The target is a DUF6894 domain-containing protein from Devosia, and the sequence used here may be just one domain of it. The site spans a helix, nearby strands and loops. The binder is a nanobody, numbered sequentially along its chain.

Target: MERYFFNHRDADGQLQIDIDGILLPSLNTALEEASFAARGAVHLADEPSSGCFEIEDSGRQLLARVPYQIRDAA

Starting nanobody: QVQLQESGGGLVQAGDSLRLSCAASGRSFSSLIIGWFRQAPGKEREFVAASGRKTLYRDSVKGRFTISRNNAKNTVYLQMNSLKPEDTAVYYCVAPRGSYKMMSARTRSLAYWGQGTQVTVSS

Here is the predicted structure of the unmutated complex.
């Protein structure tokens, strides 16, 4: 178990920092969480846009980016 | 700001149903993304369901839980059917602050959270 942080960067480049993070067993699990978050951002969107979830470890080192684009077929 | 008040929790038997309510106040309700997280003892807070432009469910509750909203009453509901002991948790009503996304809301500083309502499912 390690604590992973899921920062969000919006299309304007503004960074929203995840202060608390979440304990997960692996980076693969963290990638699944970020992928689910990206699909949730598209599905729930109150504003159409693109963005990126940035996964950091407990030392705030960037491990991965999970981009998404809110362009719905709605 | 936004204030959220949960209700409807309780002690039930496996297989029973409960409906949780979340009353929201403060700003325009119809534009809010509102959802539910839960936290079992010794576990991390986990996403359950959210109501926004569309609905989103955690896979383990799909088909058993239904989220709905009544904009006239400023209320979001979580209908929980076929309850299992593993559904035992404190259920929190959650709304992301400002431009934050619902999935970032597990971090308390990024969202408005209610006080929680206990759901206990006995076997």
């Amino acid at each position: 178990m390690e604590r992973y942080f899921f920062n969000h960067r919006d299309a304007d480049g503004q960074l929203q920092i995840d202060i608390d993070g979440i304990l997960l067993p692996s980076l693969n699990t963290a990638l699944e969480e970020a992928s689910f978050a990206a699909r949730g951002a598209v599905h729930l969107a109150d504003e159409p846009s693109s963005g990126c979830f940035e996964i950091e470890d407990s030392g705030r080192q960037l491990l991965a980016r999970v981009p998404y684009q809110i362009r719905d077929a709605a | 700001q936004v204030q959220l008040q949960e209700s409807g929790g309780g002690l039930v038997q496996a297989g029973d149903s409960l409906r949780l309510s979340c009353a929201a106040s403060g700003r325009s309700f119809s534009s809010l993304i509102i959802g539910w997280f839960r936290q079992a003892p010794g576990k991390e807070r986990e996403f359950v369901a959210a109501s926004g432009r569309k609905t989103l469910y955690r896979d383990s509750v799909k088909g058993r839980f239904t989220i709905s909203r009544n904009n006239a009453k400023n209320t979001v509901y979580l209908q929980m059917n076929s309850l299992k002991p593993e559904d035992t948790a404190v259920y929190y009503c959650v709304a992301p602050r400002g431009s934050y996304k619902m999935m970032s809301a597990r971090t308390r500083s990024l969202a408005y959270w209610g006080q929680g309502t206990q759901v206990t499912v006995s076997s």

Every structure and outcome below comes from computer predictions of the interface, not from measurement. All replacements are in the nanobody, and each step is compared with the current lead, initially the starting design.

Problem: What does Ala50Leu + Ser51Asn + Gly52Arg do in CDR2?

Solution: The variant is expected to be a weaker binder. Ala50 rests against target Leu44, which Ser51 and Gly52 only graze. No reliable pose emerges with the three larger residues, possibly for lack of room.

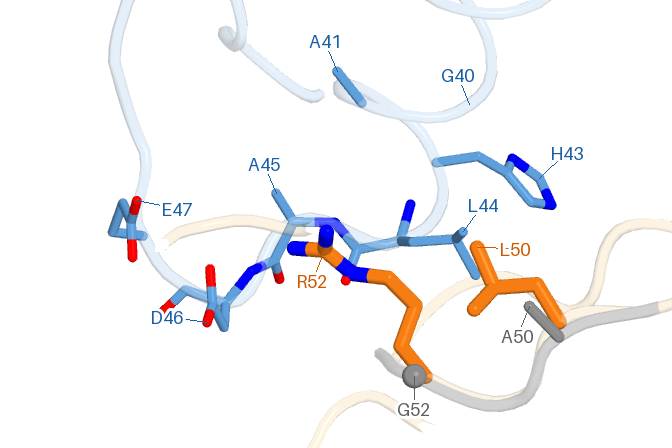
Gly52Arg and Ala50Leu are overlaid on the earlier pose near target Leu44, with old side chains gray, new ones orange and target residues blue. In every panel, a dashed line is a polar contact in that particular model; the description keeps to bonds found in a majority of the models.

Problem: How does Leu56Phe, in CDR2, fare?

Solution: The modelled interaction gets stronger, making this the current lead. Leu56 touches target Phe36, His43 and Leu44; phenylalanine keeps these and adds Arg39 and Gly40. The broad ring probably covers this helix face better, since glycine leaves an open patch. The binder's Met103 also reaches target Gly40.

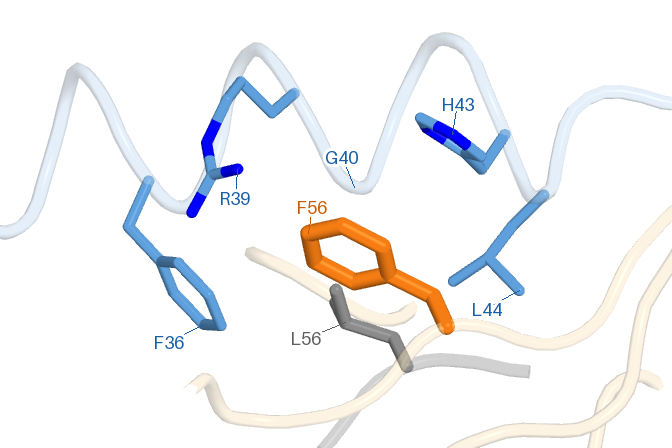
Leu56Phe is shown with target Phe36, Arg39, Gly40, His43 and Leu44.

Problem: What follows from Arg53Trp in CDR2 + Ser99Gly + Arg108Gly in CDR3?

Solution: The combination is predicted to be very damaging. Arg53 hydrogen-bonds to the target backbone at Val42, Leu44 and Ala45, while Ser99 and Arg108 make little contact. The variant cannot be placed with confidence, and no single replacement can be blamed.

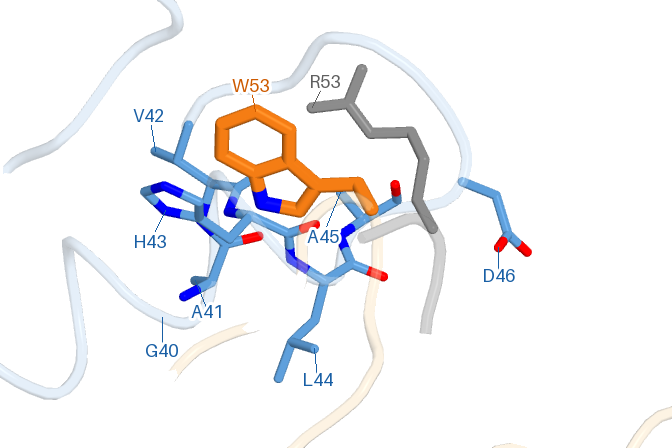
Arg53Trp is overlaid on the earlier pose near target Val42 to Asp46.

Problem: What about Lys54Trp + Phe56Thr in CDR2 + Lys101Gln in CDR3?

Solution: This is a far poorer predicted binder. In the current lead, Lys54 meets target His43, Lys101 meets target His8, and Phe56 covers the helix. The new pose is uncertain, but small, polar threonine is unlikely to substitute for that ring.

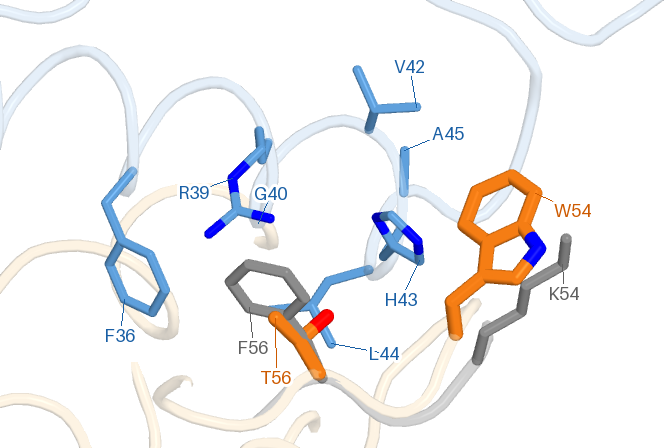
Phe56Thr and Lys54Trp are overlaid on the earlier pose near target Phe36 and His43.

Problem: How does the design respond to Tyr57Met in CDR2 + Pro96Ala + Ser109Gly in CDR3?

Solution: It is expected to be a much stronger binder and becomes the current lead. The old residues hardly touch the target, and the new ones make no steady contact. Elsewhere, Arg58 settles against target Phe36 and Ser99 hydrogen-bonds to the backbone of target Ala41, while Arg53 and Lys54 lose backbone bonds. The loops may be reseating, though no one replacement can take the credit.

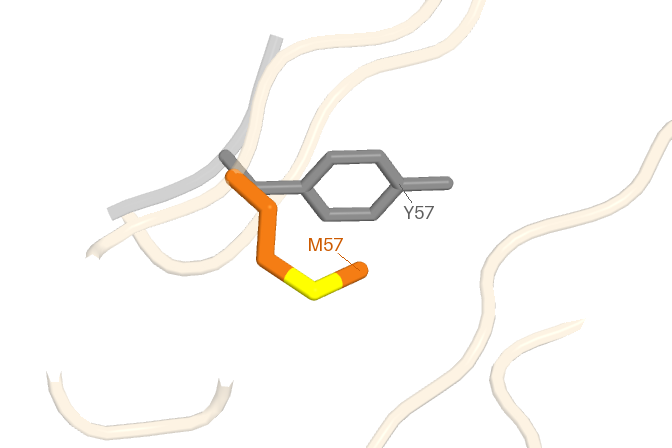
Tyr57Met is shown, with no target residue close enough to draw.

Problem: What does Arg53Trp do alone?

Solution: It is expected to hurt badly, and yields no dependable pose. Arg53 now lies against target Asp46, an acidic neighbour that probably suits a flexible, positive side chain better than a bulky ring.

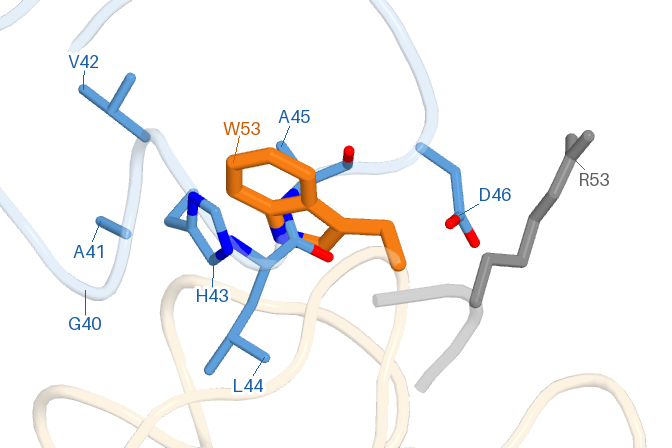
Arg53Trp is overlaid on the earlier pose near target Ala45 and Asp46.

Problem: How does Ala50Val + Arg58Leu + Ser99Tyr, spanning CDR2 and CDR3, compare?

Solution: The modelled interaction gets much weaker. Ala50 touches target Leu44, Arg58 touches target Phe36, and Ser99 nestles against target Ala41, Leu44 and Ala45. Enlarging two small, closely packed residues may crowd the helix, but the pose is too uncertain to tell.

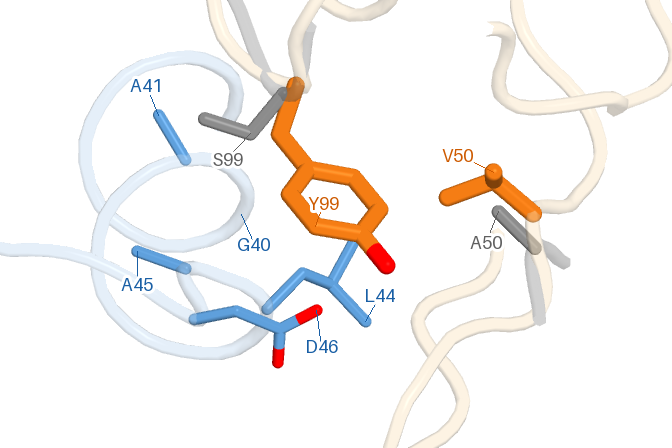
Ser99Tyr and Ala50Val are shown near target Ala41, Leu44 and Ala45.

Problem: What is the effect of Gly52Pro in CDR2?

Solution: It is predicted to be highly damaging. Glycine only brushes target Leu44; proline makes no steady contact, and the nanobody shifts on the target. Proline's restricted backbone may prevent a loop shape that glycine allows.

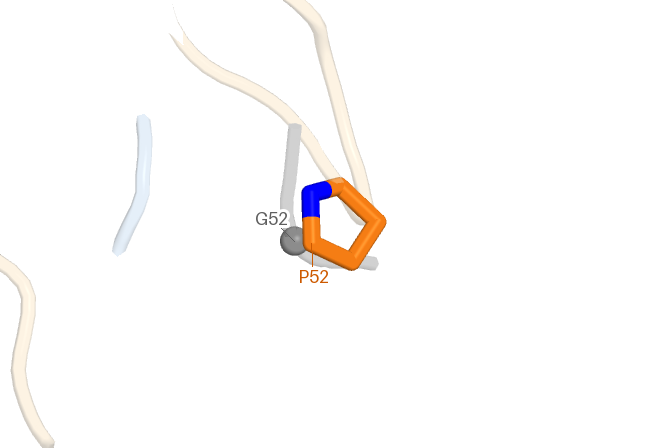
Gly52Pro is shown, with no target residue close enough to draw.

Problem: What comes of Ile33Met + Arg53Lys + Ser99Trp, one in each CDR?

Solution: The result is a poorer predicted binder. Met33 still touches target Leu44, Lys53 forms a salt bridge with target Asp46, and Trp99 hydrogen-bonds to the backbone of target Ala37 instead of Ala41. However, Ala50 loses target Leu44, and Met103 loses target Ala37 and Gly40. Tryptophan now occupies that patch, so it may be displacing useful packing.

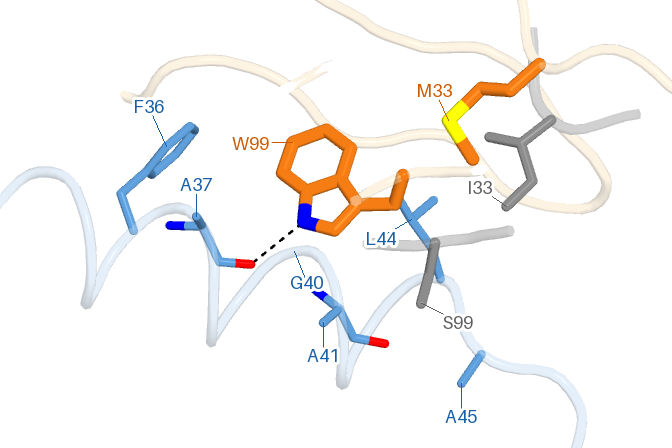
Ser99Trp and Ile33Met are shown with target Ala37, Gly40, Ala41 and Leu44.

Problem: How does Gly52Pro + Ser99Ile + Met103Gly fare?

Solution: A far weaker binder is expected, with no trustworthy pose. The set removes Ser99's hydroxyl and the Met103 side chain that covers target Phe36, Ala37 and Gly40. Gly52Pro alone is already costly, so little can be concluded about the other two.

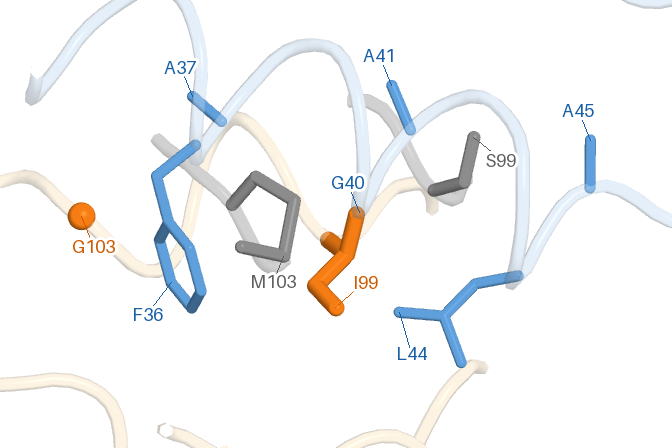
Ser99Ile and Met103Gly are overlaid on the earlier pose near target Phe36, Ala37 and Ala41.

Problem: What does Tyr100Pro + Arg106Thr + Arg108Trp do in CDR3?

Solution: It is expected to hurt greatly. Position 100 leaves target His8, and the arginines' salt bridges to target Glu33 and Asp20 disappear. Thr106 hydrogen-bonds to target Asp18, but Trp108 finds no steady partner, and Ser99 loses its bond to target Ala41. New contacts, including a salt bridge from framework Glu44 to target Arg3, apparently cannot compensate.

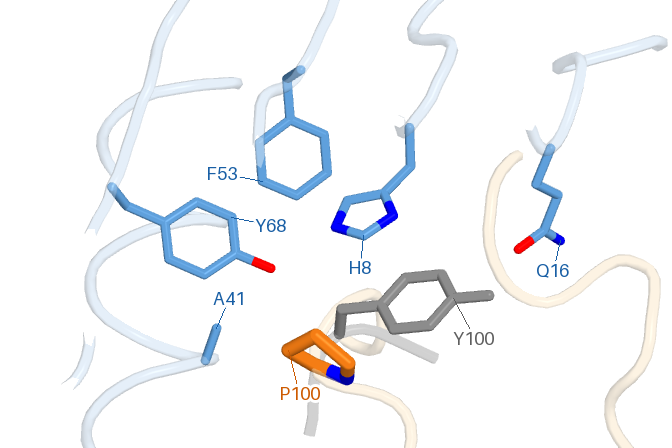
Tyr100Pro is shown with target His8, Gln16 and Ala41.

Problem: What happens with Arg53Val + Tyr100Leu + Met103Glu?

Solution: The modelled interaction weakens sharply, leaving no credible pose. The original residues contact target Asp46, His8 and the helix, respectively. One possible cause is the charge that Glu103 brings to the nonpolar patch at target Phe36 and Ala37.

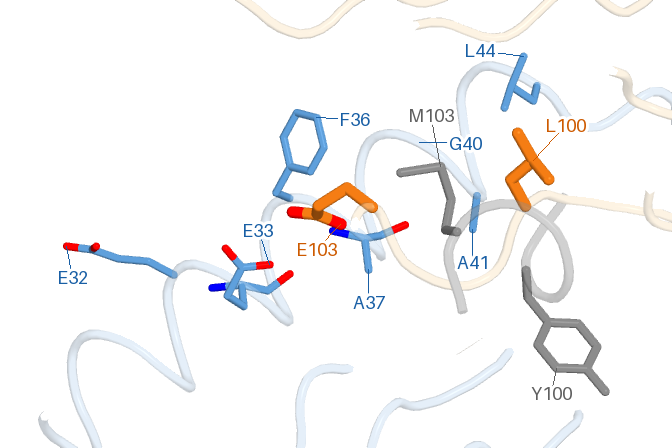
Met103Glu and Tyr100Leu are overlaid on the earlier pose near target Glu33, Phe36 and Ala37.

Problem: What is the effect of Arg108Lys in CDR3?

Solution: It is predicted to be tolerated, with essentially no change, and the current lead stays. Arginine forms a salt bridge with target Asp20, which lysine only skims. That bridge seems to contribute little.

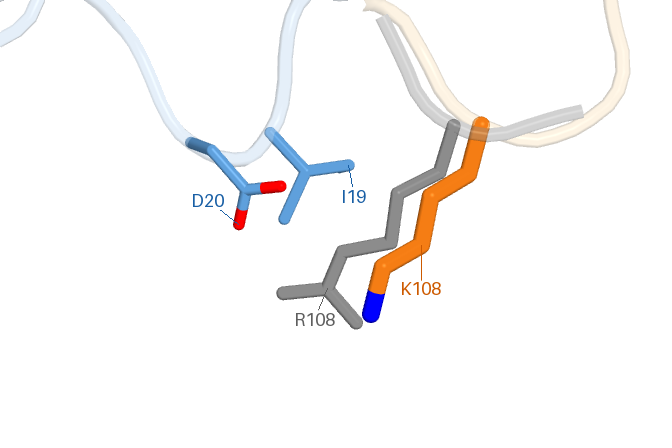
Arg108Lys is shown with target Ile19 and Asp20.

Problem: What does Ser99Tyr do alone?

Solution: It gives a much poorer predicted binder. Tyrosine keeps serine's packing partners, reaches target Tyr68 and Ile70, and hydrogen-bonds to target Ser49, but loses the bond to the backbone of target Ala41. A snug polar fit appears to matter more here than extra contacts.

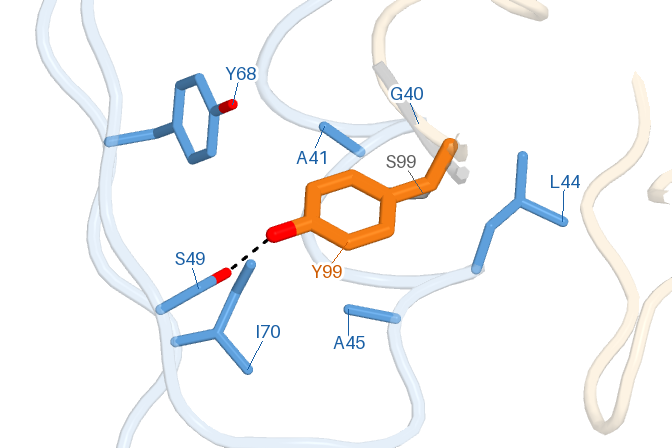
Ser99Tyr is shown with target Ala41, Ser49, Tyr68 and Ile70.

Problem: How does Gly98Asp + Thr107Ser + Arg108Gly, in CDR3, compare?

Solution: The set is predicted to be advantageous and becomes the current lead. Position 98 still has no steady contact. Ser107 rests on target Asp18, which threonine only grazes, and Gly108 gives up the bridge to target Asp20. Arg106 gains a salt bridge to target Asp18 and a hydrogen bond to the backbone of target Gly21. Smaller neighbours may let it settle there, though their separate roles are unknown.

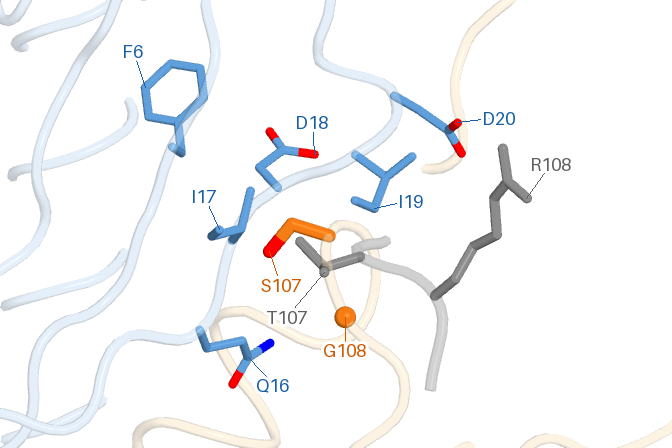
Thr107Ser and Arg108Gly are shown with target Gln16 to Asp20.

Problem: What follows from Phe56Gly + Tyr100Ser + Arg106Gln?

Solution: The variant is expected to be a much weaker binder, and its placement is unresolved. It removes the ring on the target helix, the ring against target His8 and the positive charge beside target Asp18. Any of these losses could contribute.

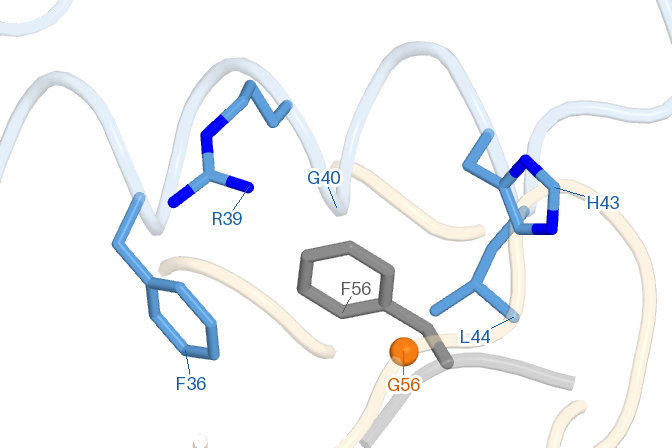
Phe56Gly is overlaid on the earlier pose near target Phe36, Gly40 and Leu44.

Problem: What does Met57Ile do in CDR2?

Solution: It is expected to hurt. Both residues only graze target Phe36, so the contacts do not explain the difference.

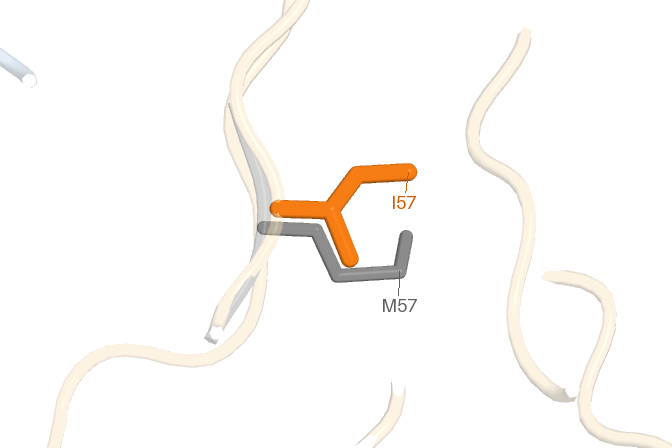
Met57Ile is shown, with no target residue close enough to draw.

The best design overall carries Leu56Phe + Tyr57Met + Pro96Ala + Gly98Asp + Thr107Ser + Arg108Gly + Ser109Gly. It is a far better predicted binder than the start, although its modelled interface is only moderately certain.

Final nanobody: QVQLQESGGGLVQAGDSLRLSCAASGRSFSSLIIGWFRQAPGKEREFVAASGRKTFMRDSVKGRFTISRNNAKNTVYLQMNSLKPEDTAVYYCVAARDSYKMMSARSGGLAYWGQGTQVTVSS

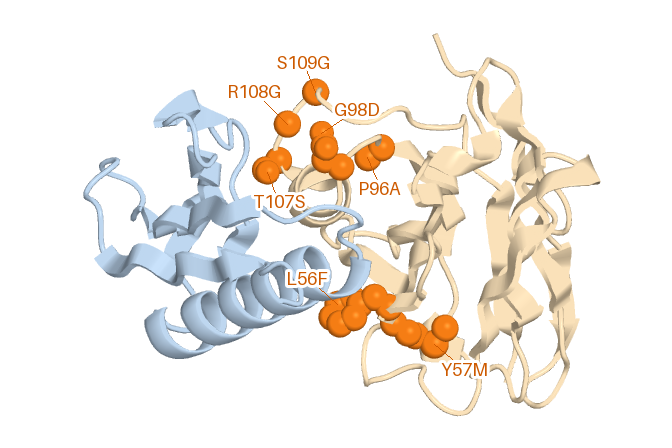
The final complex shows the target in pale blue and the binder in pale orange, with side chains that differ from the start as orange spheres.

The predictions favor nonpolar cover for the target helix from Phe36 to Leu44. The binder supplies an aromatic ring at 56 and methionine at 103, with Phe47 against target Phe36, and Ile33 and Ala50 against target Leu44. Position 99 is best served by small, polar serine, bonded to the backbone of target Ala41.

Around this core, the favored design places arginines by the target's acids: Arg53 at Asp46, Arg58 at Glu33 and Arg106 at Asp18. Its Tyr100 meets target His8. Small residues at binder positions 107 to 109 and methionine at 57 also feature, though several of these preferences rest on grouped replacements.

The predictions argue against proline at binder position 52, tryptophan at 53, isoleucine at 57 and large rings at 99. Less directly, they discourage crowding positions 50 to 52 or stripping the side chains at 56, 100, 103 and 106.